# Tuning an antibody Fv against ThiS

How do you cover a greasy patch and satisfy the charges beside it? That is the problem with this site on the sulfur carrier protein ThiS from Idiomarina, where strands bearing alanine, valine and isoleucine adjoin arginine, histidine and glutamate side chains.

Target sequence: MQITVNGKPETVNNSLRLSEFFEHQQINTAAIAVAVNGVVIHRENWHEHRLNNDDSLTIIQAVAGG

Starting Fv: VH: EVQLVQSGAEVKKPGASVKVSCKASGYTFTRYTIHWVRQAPGQGLEWIGYIIIAYGETTYARKFQGRVTMTADTSTSTVYMELSSLRSEDTAVYYCARYVRRGGKLSAYWGQGTLVTVSS VL: DVQVTQSPSSLSASVGDRVTITCRSSQSNEELARFAFYSWYLHKPGKAPQLLIYEASNRASGVPDRFSGSGSGTDFTLTISSLQPEDFATYYCQQEFLDIRTFGQGTKVEIK

Structure prediction before any mutation:
Amino acid sequence: MQITVNGKPETVNNSLRLSEFFEHQQINTAAIAVAVNGVVIHRENWHEHRLNNDDSLTIIQAVAGG
Amino acid sequence: EVQLVQSGAEVKKPGASVKVSCKASGYTFTRYTIHWVRQAPGQGLEWIGYIIIAYGETTYARKFQGRVTMTADTSTSTVYMELSSLRSEDTAVYYCARYVRRGGKLSAYWGQGTLVTVSS
Amino acid sequence: DVQVTQSPSSLSASVGDRVTITCRSSQSNEELARFAFYSWYLHKPGKAPQLLIYEASNRASGVPDRFSGSGSGTDFTLTISSLQPEDFATYYCQQEFLDIRTFGQGTKVEIK
Repeated sequence: MQITVNGKPETVNNSLRLSEFFEHQQINTAAIAVAVNGVVIHRENWHEHRLNNDDSLTIIQAVAGG
Repeated sequence: EVQLVQSGAEVKKPGASVKVSCKASGYTFTRYTIHWVRQAPGQGLEWIGYIIIAYGETTYARKFQGRVTMTADTSTSTVYMELSSLRSEDTAVYYCARYVRRGGKLSAYWGQGTLVTVSS
Repeated sequence: DVQVTQSPSSLSASVGDRVTITCRSSQSNEELARFAFYSWYLHKPGKAPQLLIYEASNRASGVPDRFSGSGSGTDFTLTISSLQPEDFATYYCQQEFLDIRTFGQGTKVEIK
């Protein structure tokens, strides 16, 4: 399936959970937040939130740990 | 019925460590996130951190980074919060909390609190 | 570091009064502020805290309709439309941003 991450197209496995997406992309999840289609998803729900085709992800993260 | 039962009160000397437990009773097989919050005498609430039990993922407030460690034993439905290098200002009641979503509404369940006293 | 400030620090009120407490974040970036969650808690001495409002305006399970939350960006408000005897307590707002939760300093609501 295809999703958009910070405005860039990405091809990912079908029915991928948000937590699996971060793992597959090898994203350091310290100090990040994510919104799917404009709705912020709490970290505690990342393992249950399934991505759908054409989902738009917005990810923010702290550049320095401070 | 979900209940969180914490370990008993502790008295510690400065420089020691304390390990507080929080056990879920009435457990059903669901994933838990457990938060820890404390209140020192005459002070407000202070968030310490959380653990996502299924994955062992932890996040700590900056103030506690390097002094706190949270762990989980999924076989006993118990989480632990260990605070090291204790100081007198760590004297507080420590609470664990679990958040549960039912029917689209959030509920918070709290342990009974654990008094930790740090005295010389 | 983001700081969360409540106003007022304390207030005196009578049963039946409308009470308003505000919570303000030092985060000034509007794009980043969209990723913050705000909650309100009630705390009485000797008891565990109680969640009242989550995600700015949603009442937690079992919370009476007299409690309402509102706000956006960096300014958030808890309103108690008609104060009841059980509502005399200390109230805390909490911000969640980038997985860090920060309580405000608290607002003590006392009997006038």

All structures and outcomes here are a model's predictions, plausible but unmeasured. Numbering is sequential along each chain. Binder residues are marked VH or VL, and unmarked residues belong to ThiS.

## VH p.Arg31Ser, p.Tyr55Glu and p.Leu106Pro

VH Arg31 grazes Glu48, VH Tyr55 rests against His47, and VH Leu106 has no stable partner. With all three replaced, the binder is predicted to grip about as tightly as the start, which remains the running best. No reliable pose emerges to explain this.

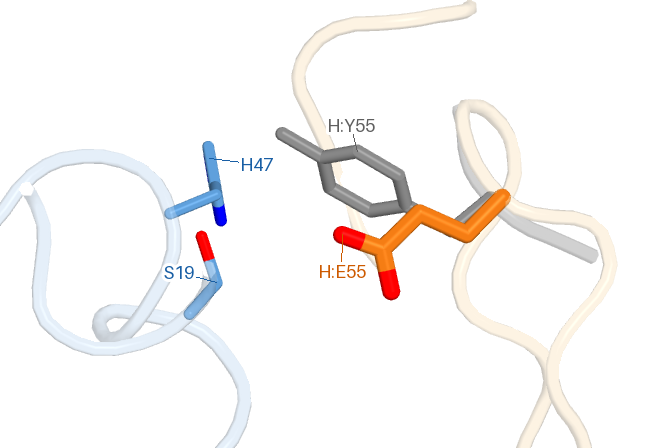
VH p.Tyr55Glu overlaid on the earlier pose near Ser19 and His47, with the old side chain gray, the new one orange and target residues blue. Throughout, dashed lines are the polar contacts of just the one model drawn; the discussion ignores those that don't recur across predictions.

## VH p.Tyr55Glu, p.Thr58Ala and p.Gly103Asp

Of these residues, only VH Tyr55 touches ThiS, at His47. The computed verdict is unchanged binding. None of the replacements makes a lasting contact, suggesting that the ring is dispensable in this setting.

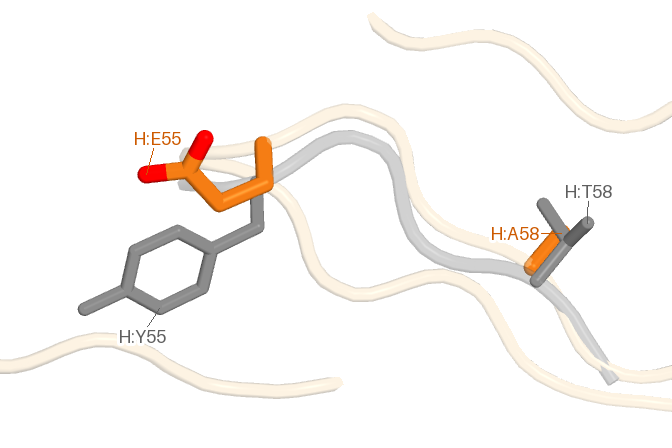
VH p.Tyr55Glu and p.Thr58Ala, with the old binder overlaid on the new pose.

## VH p.Arg31Asn with VL p.Glu55Lys and p.Phe97Ile

VH Arg31 brushes Glu48, VL Glu55 brushes His42, and VL Phe97 lies against Ile60. Together, the substitutions appear to disfavor binding in the model. With the pose uncertain, none can be singled out.

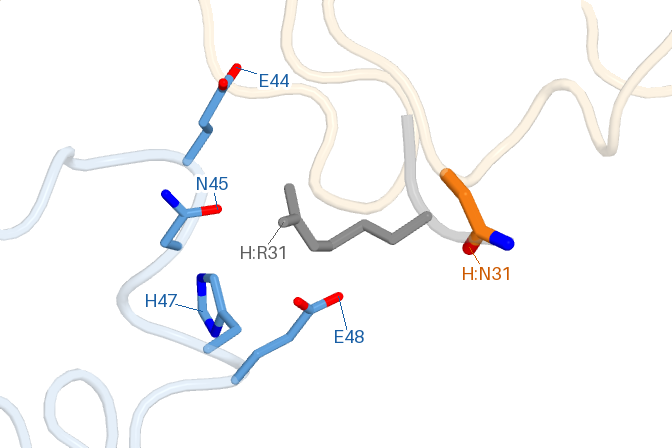
VH p.Arg31Asn near Glu44, Asn45, His47 and Glu48.

## VH p.Tyr50Trp and p.Ile52Val with VL p.Phe35Gly

VH Tyr50 hydrogen-bonds to Arg43, which VH Ile52 also touches. VL Phe35 covers Ala33, Val34, Ala35, Val40, Thr58 and Ile60. This mutant is expected to grip more loosely than the running best. Its pose is unresolved; stripping the ring from that largely nonpolar patch may contribute, as may either VH change.

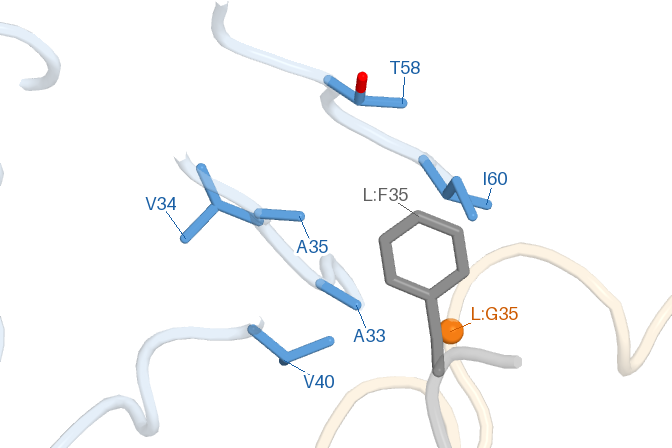
VL p.Phe35Gly beside Ala33, Val34, Ala35, Val40, Thr58 and Ile60.

## VL p.Glu31Leu

VL Glu31, in CDR-L1, has no consistent target contact. The predicted verdict is reduced binding. The mutant cannot be placed reliably, and the contacts do not explain the loss.

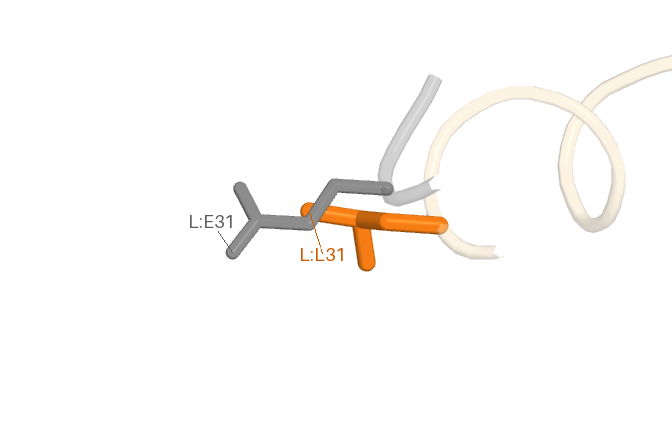
VL p.Glu31Leu, with no target residue close enough to draw.

## VL p.Leu32Tyr

VL Leu32, also in CDR-L1, leans on Ile60. On its own, tyrosine here appears binding-neutral in the model. It keeps that contact and hydrogen-bonds to the Gln61 backbone, perhaps only repaying the cost of taking its hydroxyl out of water.

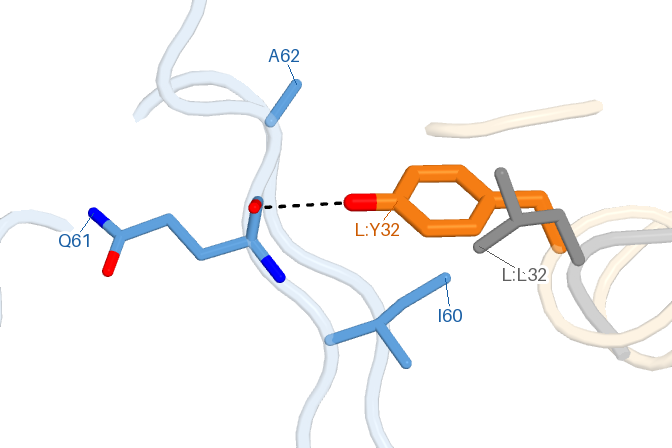
VL p.Leu32Tyr beside Ile60, Gln61 and Ala62.

## VH p.Glu57Tyr

VH Glu57, in CDR-H2, skims Thr29 and Arg43. After substitution, the modelled grip roughly matches the running best. The tyrosine settles against Arg43 and Glu44 gains polar partners, but VL Phe97 leaves Ile60, so the changes may cancel.

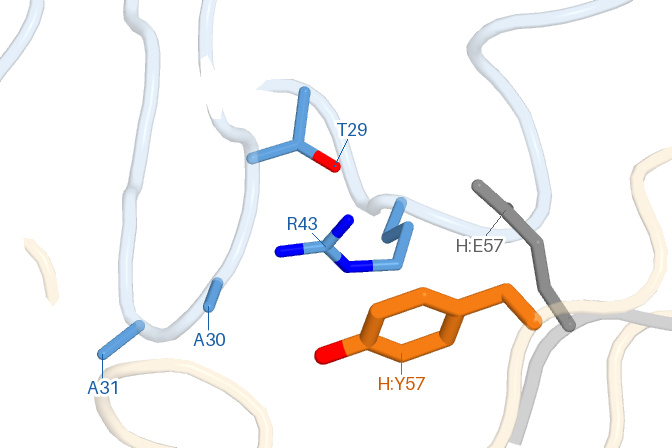
VH p.Glu57Tyr near Thr29, Ala30, Ala31 and Arg43.

## VH p.Ile52Leu with VL p.Leu32Phe and p.Asp99Glu

VH Ile52 touches Arg43, VL Leu32 touches Ile60, and VL Asp99 forms a salt bridge with Arg43. The predicted verdict is unchanged binding. VH Leu52 meets Glu44 while both VL replacements keep their partners, probably because the chemistry is largely conserved.

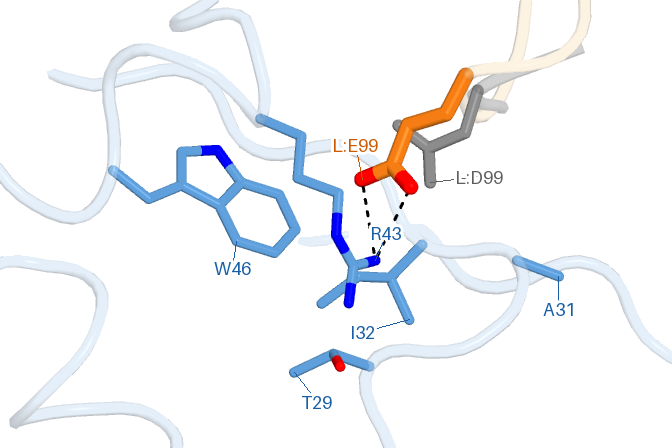
VL p.Asp99Glu near Ala31, Ile32, Arg43 and Trp46.

## VH p.Ile52Thr and p.Tyr55Trp with VL p.Phe35Glu

The outgoing residues contact Arg43, His47 and the nonpolar patch, respectively. As a set, the substitutions appear neutral for computed binding. The pose shifts: VH Thr52 hydrogen-bonds to Arg43, VH Trp55 meets Ser19, and VL Glu35 finds no steady partner. Rearrangement may therefore compensate for losing VL Phe35.

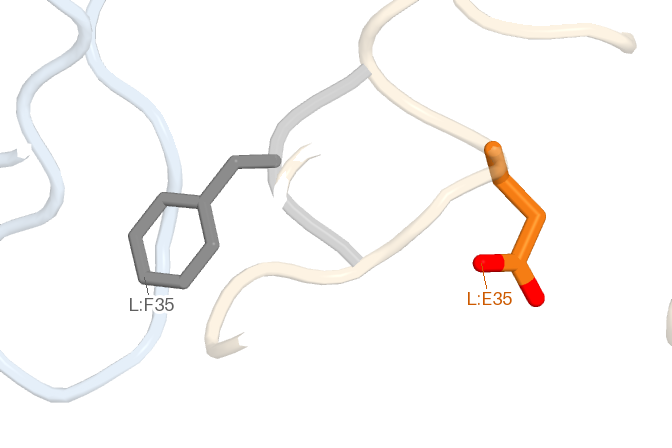
VL p.Phe35Glu, with the old binder overlaid on the new pose.

## VL p.Arg34Ala

VL Arg34, in CDR-L1, only grazes Val40. Taken alone, the substitution appears to favor binding in the model, and this mutant becomes the running best. Alanine still grazes Val40, while VH Ile52 leaves Arg43 and VL Phe97 leaves Ile60. The contacts do not explain the gain, though shedding a bulky charge beside a nonpolar surface might.

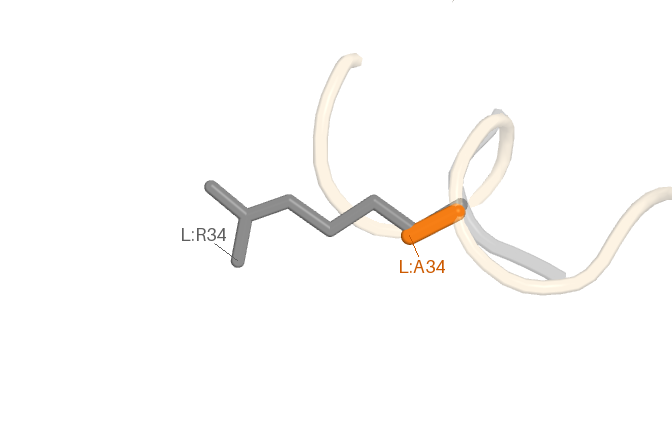
VL p.Arg34Ala, with no target residue close enough to draw.

## VH p.Ile52Leu and p.Tyr55Leu with VL p.Phe37Arg

VH Ile52 now rests on Glu44, VH Tyr55 on His47, and VL Phe37 on Val40 and His42. Once they are replaced, the predicted grip is far looser than the running best's. No dependable pose results, but forcing a charge against Val40 is one plausible cost.

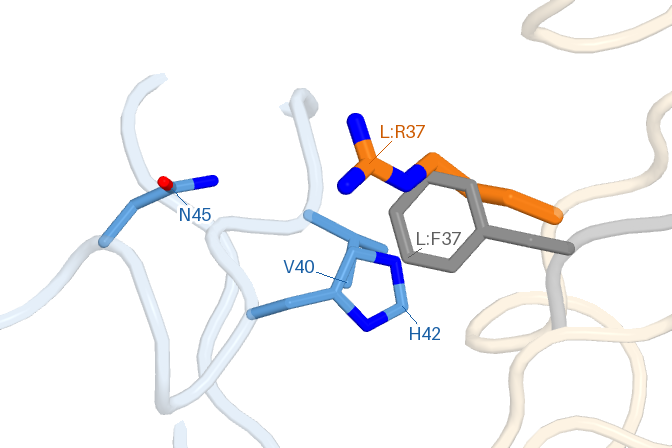
VL p.Phe37Arg near Val40, His42 and Asn45.

## VH p.Tyr55Ser with VL p.Leu32Ile and p.Phe37Gln

VH Tyr55 contacts His47, VL Leu32 contacts Ile60, and VL Phe37 spans Val40 and His42. The computed verdict is reduced binding. The pose is again uncertain. This mutant and the previous one remove the same two rings, hinting that at least one matters.

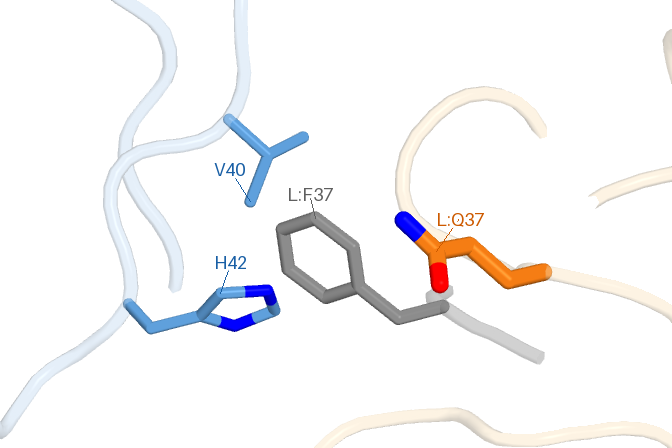
VL p.Phe37Gln beside Val40 and His42.

## VH p.Ala54Arg

VH Ala54, in CDR-H2, makes no lasting contact. By itself, arginine here appears to favor predicted binding greatly, and it joins VL Ala34 in the running best. It forms a salt bridge with Glu48, while VH Tyr55 gains a hydrogen bond to Glu48, VH Tyr50 meets Glu44 and VH Glu57 meets His47. The long cation probably helps seat the whole loop against the helix.

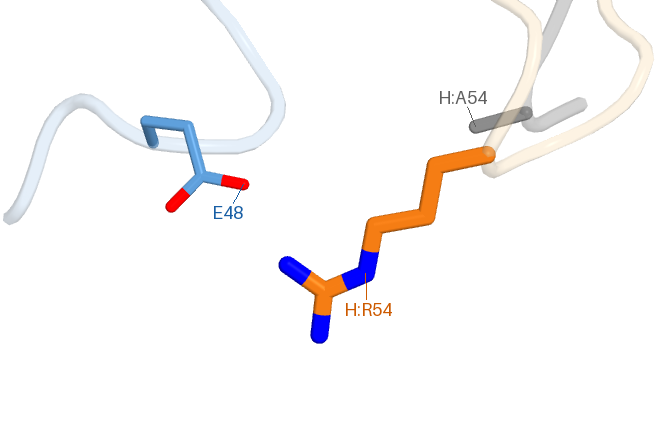
VH p.Ala54Arg beside Glu48.

## VH p.Thr33Tyr, p.Tyr50Gln and p.Glu57Gln

VH Thr33 brushes Glu44, VH Tyr50 presses against it, and VH Glu57 hydrogen-bonds to His47. This mutant is expected to grip far more loosely than the running best. In a shifted pose, VH Tyr33 engages Arg43 and Glu44, VH Gln50 lacks a partner, and VH Gln57 reaches Asn28 and Ala30. The Glu48 salt bridge and the packing on His47 disappear, suggesting that CDR-H2 is dislodged.

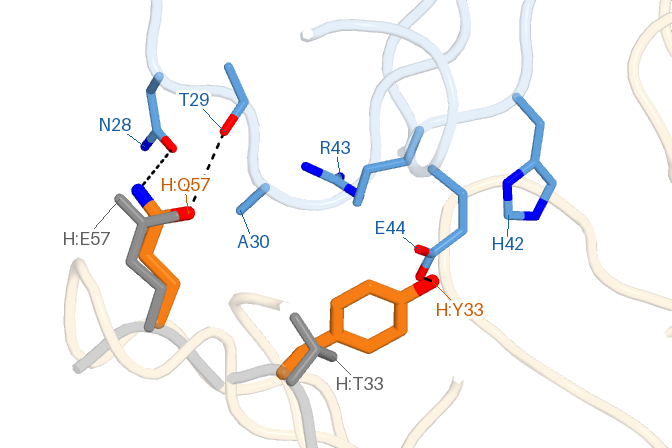
VH p.Glu57Gln and p.Thr33Tyr near Asn28, Ala30, Arg43 and Glu44, with the old binder overlaid on the new pose.

## VH p.Thr33Ala with VL p.Leu32Tyr and p.Asp99Gly

VH Thr33 skims Glu44 and VL Leu32 touches Ile60. VL Asp99, in CDR-L3, pairs with Arg43 but sits near the like-charged Glu44. The predicted verdict is improved binding, and all three substitutions are kept.

VH Ala33 nestles against Glu44, which gains a hydrogen bond from VH His35. VL Tyr32 covers Ile60 and Ala62 and hydrogen-bonds to the backbones of Gln61 and Val63. VL Gly99 hardly reaches Arg43, which instead bonds to the VL Leu98 backbone, and VH Arg54 loses its salt bridge. Less repulsion and new hydrogen bonds may outweigh the lost ion pairs, but no single substitution earns the credit.

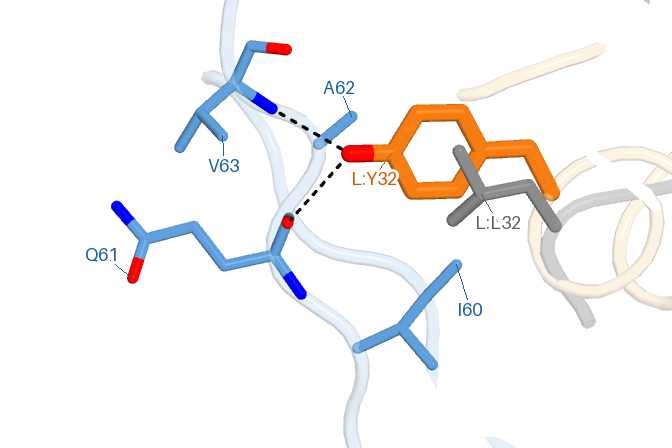
VL p.Leu32Tyr beside Ile60, Gln61, Ala62 and Val63.

## What ThiS wants from a binder

The overall best carries VH p.Thr33Ala and p.Ala54Arg with VL p.Leu32Tyr, p.Arg34Ala and p.Asp99Gly. Its interface is modelled confidently, and it is predicted to bind far better than the start.

Final Fv: VH: EVQLVQSGAEVKKPGASVKVSCKASGYTFTRYAIHWVRQAPGQGLEWIGYIIIRYGETTYARKFQGRVTMTADTSTSTVYMELSSLRSEDTAVYYCARYVRRGGKLSAYWGQGTLVTVSS VL: DVQVTQSPSSLSASVGDRVTITCRSSQSNEEYAAFAFYSWYLHKPGKAPQLLIYEASNRASGVPDRFSGSGSGTDFTLTISSLQPEDFATYYCQQEFLGIRTFGQGTKVEIK

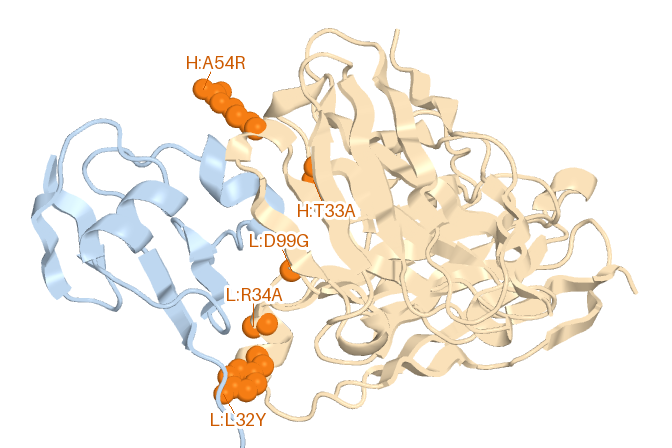
The final complex, with ThiS pale blue, the binder pale orange and side chains that differ from the start as orange spheres.

On the greasy patch, the predictions favor aromatic and aliphatic cover: VL Phe35 over the strands, VL Phe37 on Val40 and His42, and VL Leu98 along Ala31 to Ala33. VL Tyr32 adds hydrogen bonds to the target backbone, although it is neutral alone. Alanine is preferred to arginine at VL position 34.

Along the helix, they favor arginine at VH position 54, the largest gain from one substitution, even though its salt bridge does not persist. Glu48 is finally served by VH Arg31 and VH Tyr55, His47 by VH Glu57, and Glu44 by VH His35 and VL Arg101. Small residues at VH position 33 and VL position 99 fit this arrangement.

The predictions discourage leucine at VL position 31. More tentatively, since these changes come in groups, they argue against polar replacements for VL Phe37 and against adding bulk at VH position 33 while removing VH Tyr50 and VH Glu57.